The target is a DUF3846 domain-containing protein from an Oscillospiraceae bacterium, possibly a single domain of it. The site combines helix, strand and loop residues, and the binder is a nanobody. All structures and outcomes here are model predictions, untested by experiment.

Target: MSKIRVLIKQPGEKARWEEIENDYKTMQQIVGGYVERIRIFSDLAILCNEEGKLRDLPYNLNVLGVDFVGTVIFVGVGRREFKNCPADVPATFRSLEVEP

Starting nanobody: EVQLVESGGGLVQAGESLRLSCAASGSLSEIIRMGWYRQPPGKQREGVAAIRSDGRTEYAESVKGRFAISKANAKNTVYLQMNSLRPEDTAVYYCKVEDLVPDYWGQGTQVTVSS

Backbone model:
Amino acid sequence: MSKIRVLIKQPGEKARWEEIENDYKTMQQIVGGYVERIRIFSDLAILCNEEGKLRDLPYNLNVLGVDFVGTVIFVGVGRREFKNCPADVPATFRSLEVEP
Amino acid sequence: EVQLVESGGGLVQAGESLRLSCAASGSLSEIIRMGWYRQPPGKQREGVAAIRSDGRTEYAESVKGRFAISKANAKNTVYLQMNSLRPEDTAVYYCKVEDLVPDYWGQGTQVTVSS
Repeated sequence: MSKIRVLIKQPGEKARWEEIENDYKTMQQIVGGYVERIRIFSDLAILCNEEGKLRDLPYNLNVLGVDFVGTVIFVGVGRREFKNCPADVPATFRSLEVEP
Repeated sequence: EVQLVESGGGLVQAGESLRLSCAASGSLSEIIRMGWYRQPPGKQREGVAAIRSDGRTEYAESVKGRFAISKANAKNTVYLQMNSLRPEDTAVYYCKVEDLVPDYWGQGTQVTVSS
């Protein structure tokens, strides 16, 4: 399986770039449950825990009016697979602080 | 290319049963969930039942105990057994396949339940 570069953002923490396996199981492990896919742009999605609000996960961030709870993954979107998160995402969203 | 083939719809009387099937084929990456939505006349499309790749099932409250979803692993095929049908179950039923990135929708099959 190929790896992709993504931004991982946990509640109360700065986002960090990470390389992860490009498969559903890895994404499930990171978000802590079944994955919900929220398309932000044609080339960008945010992955989160599908049951996050039911589980009362802590508030994380708001992106373009959408509230996210729990750990999230910013990931690039291809036709049939995810790909590297666009490098300009940290600059696109001012409230998204990224670790050096 | 991905193709969904739905079958099993029709006209039945209240209390009877129907079995829907949906077979997915083509260039699929990693099927996460398969299931059915339905659109009653003049209403918005609503979820009915789904089965995840690990076998966990999900049901709308209105169909619990009456409908059962299952899958045939070797064929990427999902079945919906609909028992004790009621006139309010009348709708176009759409198969949905959630792949890793894209969602695929079937053309829909009409289920009509007369009283």

Numbering is sequential along each chain, without an antibody scheme. Initially, CDR1 touches target Tyr24 and Arg80, CDR2 faces target Tyr34, Glu50 and Glu51, and CDR3 runs past target Arg37 toward Phe82. Each trial edits the incumbent, the best design so far, and is compared with it.

## Trial 1

Should Ile32→Thr/Asp54→His be adopted, the target is predicted to be held more weakly. In the incumbent, Ile32 (CDR1) rests against target Tyr24, and Asp54 (CDR2) hydrogen-bonds to target Tyr34. The variant cannot be placed reliably, so the cause is uncertain. Both edits are dropped.

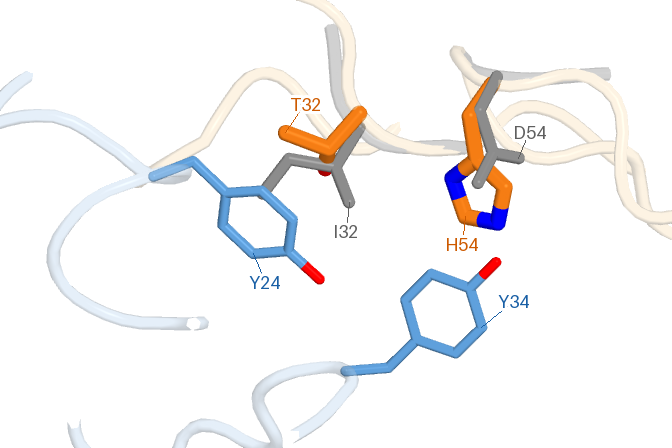
Ile32→Thr/Asp54→His overlaid on the incumbent's pose near target Tyr24 and Tyr34, with old side chains gray, new ones orange and target residues blue. The close-ups each come from a single predicted structure, whose polar contacts are dashed; some don't hold up in repeat predictions, and the text doesn't count them.

## Trial 2

For the Ser27→Pro/Pro102→Ile variant, predicted affinity rises. In CDR1, Pro27 replaces a backbone hydrogen bond to target Arg80 with packing, while Ile102 in CDR3 keeps proline's contact with that arginine. Binder Glu98 loses its salt bridge to target Arg37. Nonpolar contact along the arginine's chain may compensate, though neither edit is isolated. Both enter the incumbent.

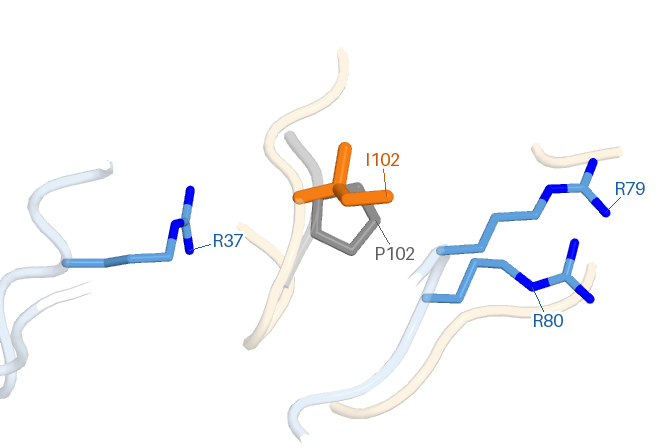
Pro102→Ile with target Arg37, Arg79 and Arg80.

## Trial 3

Put simply, Pro27→Tyr/Leu100→Val is expected to make the binder stick far less tightly. Pro27 lies against target Arg80, and Leu100 (CDR3) nestles among target Tyr24, Met27 and Phe82. Valine may be too short or tyrosine too bulky, but no dependable pose emerges. The incumbent stays.

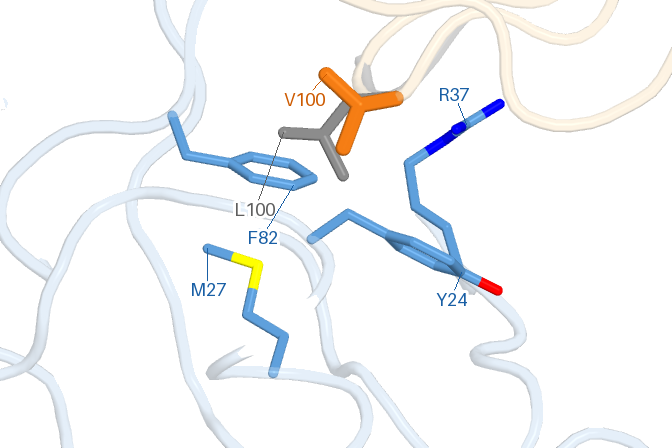
Leu100→Val with target Tyr24, Met27, Arg37 and Phe82.

## Trial 4

What Val101→Phe does to modelled binding is reduce it sharply. Val101 (CDR3) contacts target Arg80, Glu81 and Phe82, and its backbone hydrogen-bonds to target Arg37. The variant's placement is uncertain, but a rigid ring plausibly overfills this space. Valine stays.

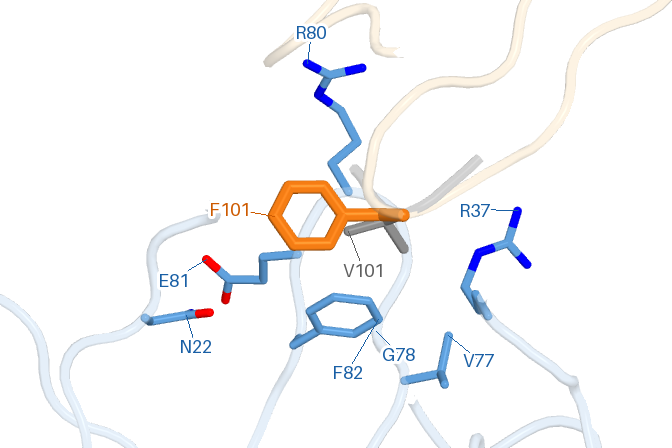
Val101→Phe with target Arg37, Arg80, Glu81 and Phe82.

## Trial 5

Ile32→Met/Arg52→His is a predicted gain for binding. Met32 still touches target Tyr24. His52 (CDR2) keeps arginine's packing against target Tyr34 but gives up its salt bridge to Glu50, and binder Glu58 now nears the like-charged target Glu51. These contacts do not explain the gain. Both edits carry forward.

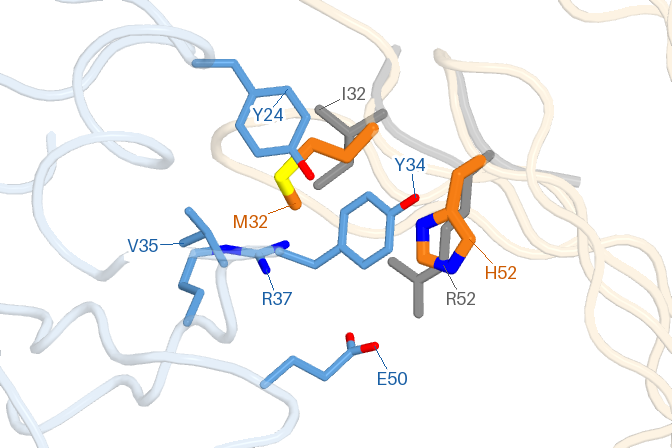
Ile32→Met/Arg52→His with target Tyr24, Tyr34, Val35 and Glu50.

## Trial 6

Should Met32→Ile/Arg33→Leu be adopted, the modelled hold on the target weakens greatly. Ile32 still meets target Tyr24, but Leu33 (CDR1) loses arginine's salt bridge to target Glu50 and finds no lasting partner. Leaving that acid unpaired is a likely cost, though position 32 may contribute. Neither edit is kept.

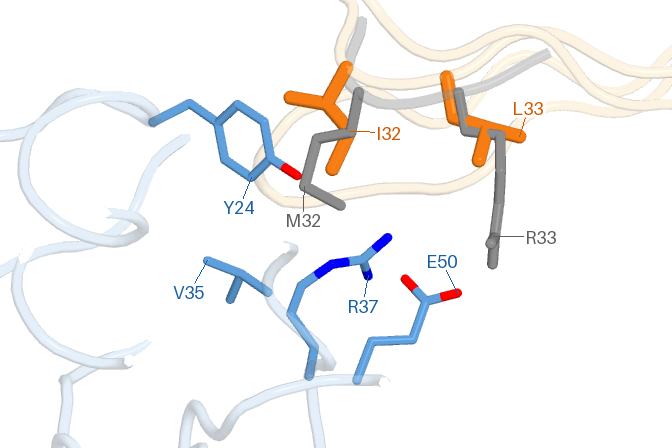
Met32→Ile/Arg33→Leu with target Tyr24 and Glu50.

## Trial 7

For Glu58→Asn/Val101→Met, computed affinity stays about level. Asn58 (CDR2) removes a negative charge near target Glu50 and Glu51 but makes no stable contact. Flexible Met101 reproduces valine's contacts, and binder Met32 and Arg33 now reach target Val35. The edits may be individually neutral or may offset each other. The incumbent stands.

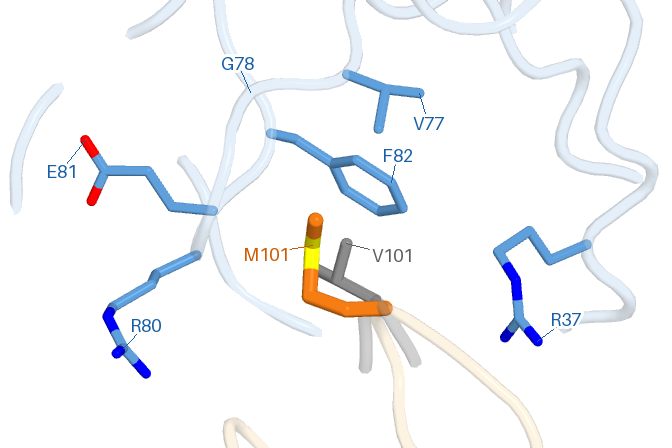
Val101→Met with target Arg37, Arg80, Glu81 and Phe82.

## Trial 8

Val101→Pro is predicted to make the binder stick less tightly. Proline preserves the packing against target Arg80, Glu81 and Phe82, but the backbone hydrogen bond to target Arg37 disappears. Proline has no amide hydrogen to donate, which probably explains the loss. Valine remains.

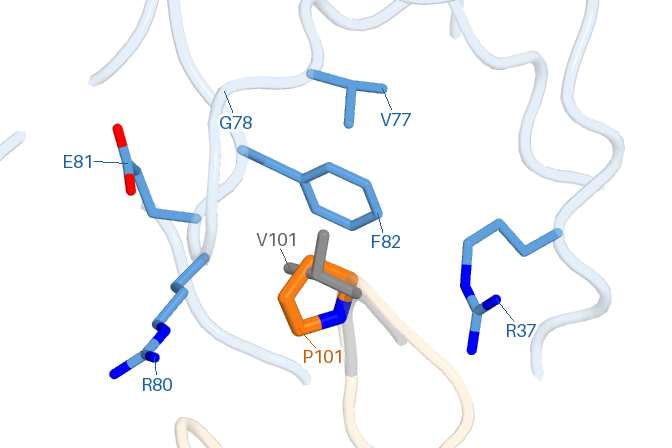
Val101→Pro with target Arg37, Arg80, Glu81 and Phe82.

## Trial 9

What Glu58→Lys does to predicted binding is improve it. An acid beside target Glu50 and Glu51 becomes a base that pairs with Glu50. Binder Met32 also reaches target Val35, while Arg33 hydrogen-bonds to that valine's backbone and lies against Glu50. Those extra contacts appeared in trial 7 without a net gain, so the new charge pair probably matters most. Lys58 joins the incumbent.

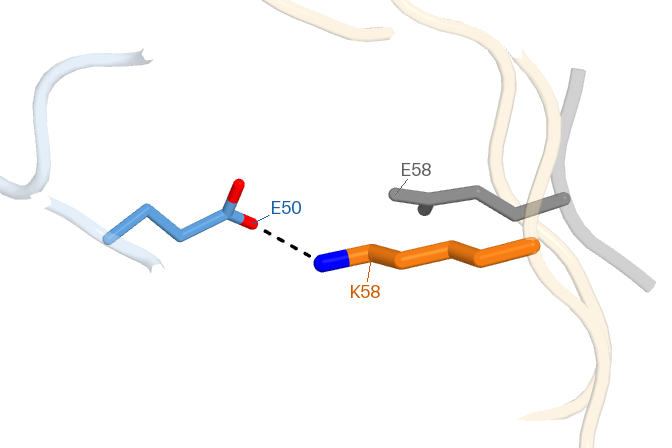
Glu58→Lys with target Glu50.

## Trial 10

Met32→Leu is a large predicted loss for binding. Methionine spans target Tyr24 and Val35, whereas the leucine variant has no trustworthy pose. Both residues are hydrophobic, so shape may be responsible: leucine's forked end could fit poorly where a slender chain succeeds. Met32 stays.

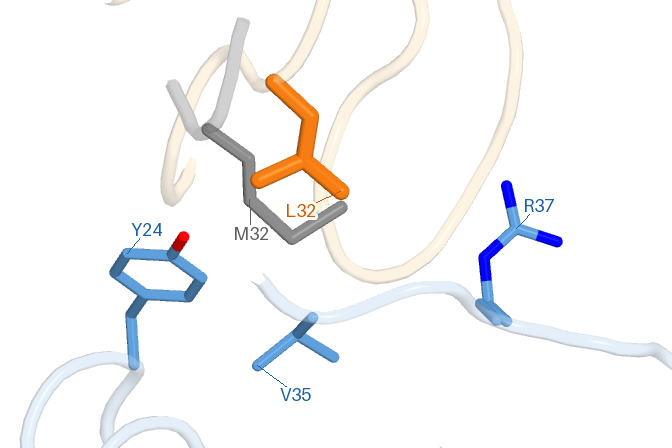
Met32→Leu with target Tyr24, Val35 and Arg37.

## Trial 11

Should Asp99→Ser/Asp103→Gln be adopted, the target is expected to be held far more weakly. Both CDR3 aspartates engage target Arg37, Asp99 by a backbone hydrogen bond and Asp103 by a salt bridge. Removing negative charge here may be costly, but the variant's binding mode is unresolved. Both edits are discarded.

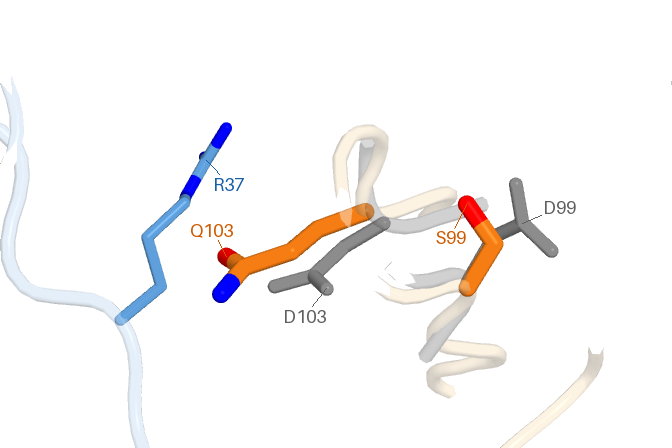
Asp99→Ser/Asp103→Gln with target Arg37.

## Trial 12

For Met32→Val/Arg33→Lys, predicted affinity falls steeply. Val32 touches target Tyr24 but misses Val35. Lys33 retains the salt bridge to target Glu50, yet loses arginine's packing there and its bond to the Val35 backbone. Binder Glu30 also detaches from target Asp23 and Tyr24. Preserving charge seems insufficient when both side chains change shape. The incumbent holds.

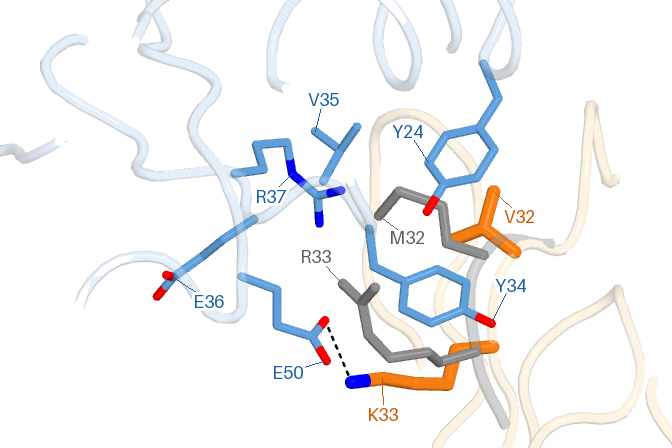
Met32→Val/Arg33→Lys with target Tyr24, Val35 and Glu50.

## Trial 13

In the model, Asp103→Tyr makes the binder stick less tightly. Tyrosine trades the salt bridge with target Arg37 for packing and a hydrogen bond to its backbone. Binder Asp99 and Leu100 lose their own backbone bonds to Arg37, suggesting that the aspartate helps keep CDR3 aligned. Asp103 is retained.

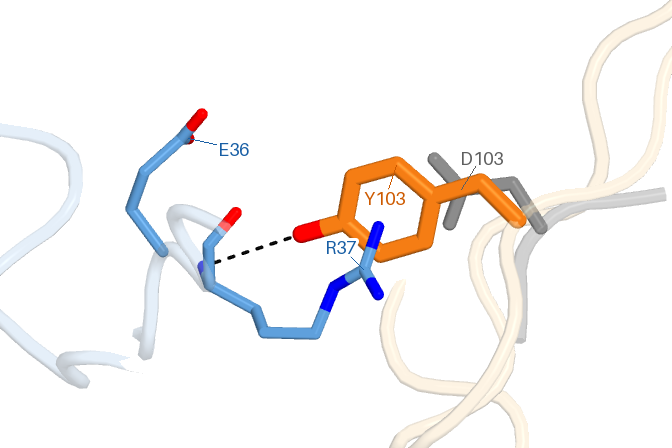
Asp103→Tyr with target Glu36 and Arg37.

## Trial 14

What Glu30→Arg/Ile31→Gln does to computed binding is reduce it greatly. In CDR1, Glu30 lies against target Asp23 and Tyr24 and hydrogen-bonds to the Tyr24 backbone; Arg30 only grazes target Asn22. Gln31 loses isoleucine's faint contact with Tyr24, and binder Met32 leaves target Val35. The loop appears to loosen, though either edit could contribute. Neither is adopted.

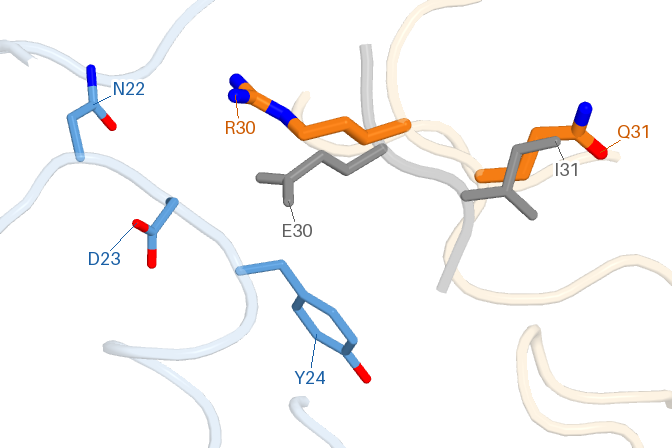
Glu30→Arg/Ile31→Gln with target Asn22, Asp23 and Tyr24.

## Trial 15

His52→Trp/Asp103→Arg is a major predicted loss for binding. Tryptophan might crowd target Tyr34, where histidine packs, and Arg103 would put a positive charge where aspartate pairs with target Arg37. Without a reliable pose, both explanations are conjecture. The incumbent is unchanged.

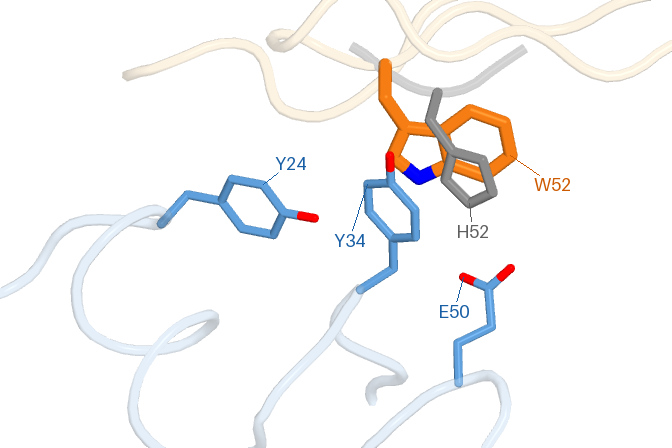
His52→Trp with target Tyr24, Tyr34 and Glu50.

## Trial 16

Should Met32→Thr/Lys58→Glu be adopted, the predicted hold becomes much weaker. Thr32 keeps target Tyr24 but not Val35, and binder Arg33 loses its bond to the Val35 backbone. Glu58 restores like charges beside target Glu50 and Glu51, undoing trial 9, so it probably accounts for part of the drop. Both edits are set aside.

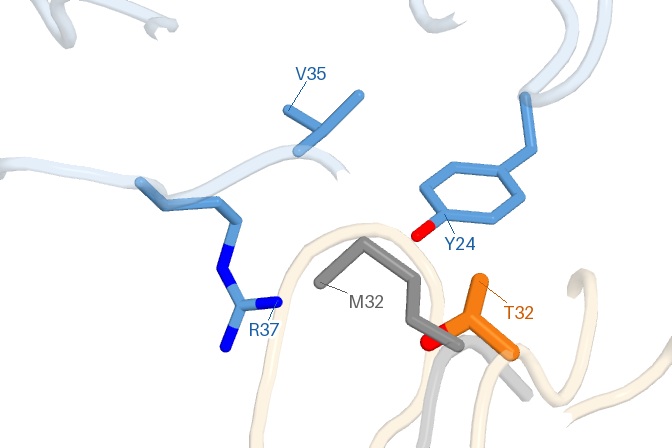
Met32→Thr with target Tyr24, Val35 and Arg37.

## Trial 17

For Asp99→Gly, modelled affinity is essentially level. Glycine keeps the backbone hydrogen bond to target Arg37, so the side chain appears dispensable. This hints that Asp103→Gln mattered more in trial 11, although serine is never tested alone. The incumbent keeps Asp99.

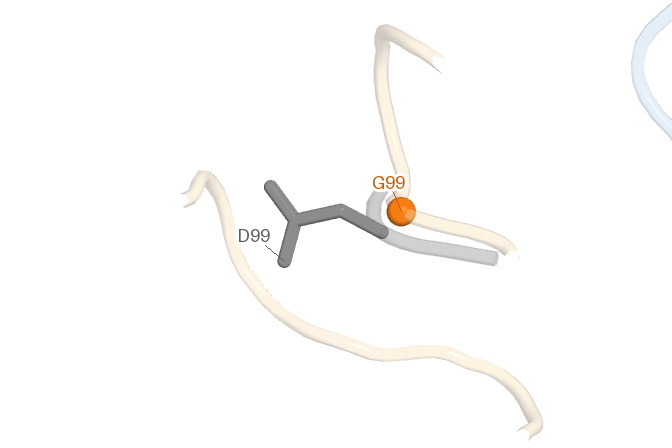
Asp99→Gly, with no target residue close enough to draw.

## Trial 18

Put simply, Arg56→Leu is predicted to leave the binder sticking much as before. In CDR2, leucine still rests on target Tyr34, shedding both the salt bridge to target Glu51 and the like charge near target Arg55. Binder Lys58 switches from target Glu50 to Glu51. These changes may balance. Arg56 stays.

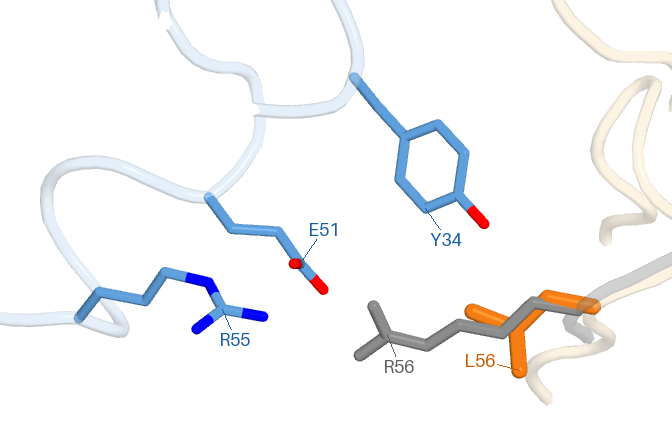
Arg56→Leu with target Tyr34, Glu51 and Arg55.

## What the target wants

The best design comes from trial 9 and carries Ser27→Pro/Ile32→Met/Arg52→His/Glu58→Lys/Pro102→Ile. It is predicted to bind far better than the start, with a confidently modelled interface.

Final nanobody: EVQLVESGGGLVQAGESLRLSCAASGPLSEIMRMGWYRQPPGKQREGVAAIHSDGRTKYAESVKGRFAISKANAKNTVYLQMNSLRPEDTAVYYCKVEDLVIDYWGQGTQVTVSS

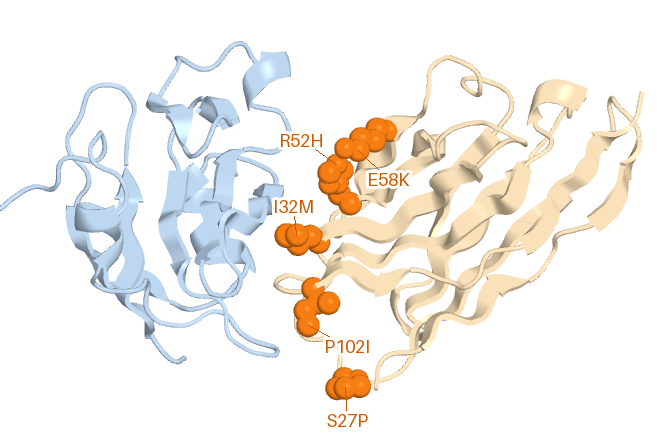
The final complex, with the target pale blue, the binder pale orange and side chains that differ from the start as orange spheres.

The predictions favor positive charge facing target Glu50 and Glu51, supplied by binder Lys58 and by Arg33, which also bonds to the target Val35 backbone. Across target Tyr24 and Val35 they favor flexible Met32, with binder Glu30 holding the Tyr24 backbone. Binder His52, Asp54 and Arg56 surround target Tyr34, and position 56 also accepts leucine.

In CDR3, they favor backbone hydrogen bonds from positions 99 to 101 to target Arg37, supported by acidic Asp103; the side chain at 99 appears optional. Aliphatic residues supply the packing: Leu100 against target Tyr24, Met27 and Phe82, Val101 against target Arg80 through Phe82, and Ile102 along Arg80.

The clearest things to avoid in the binder are an acid at 58, leucine at 32, phenylalanine or proline at 101, and tyrosine at 103. Replacing Glu30, Arg33, Asp54 or Leu100 also looks risky, though that evidence comes only from paired edits.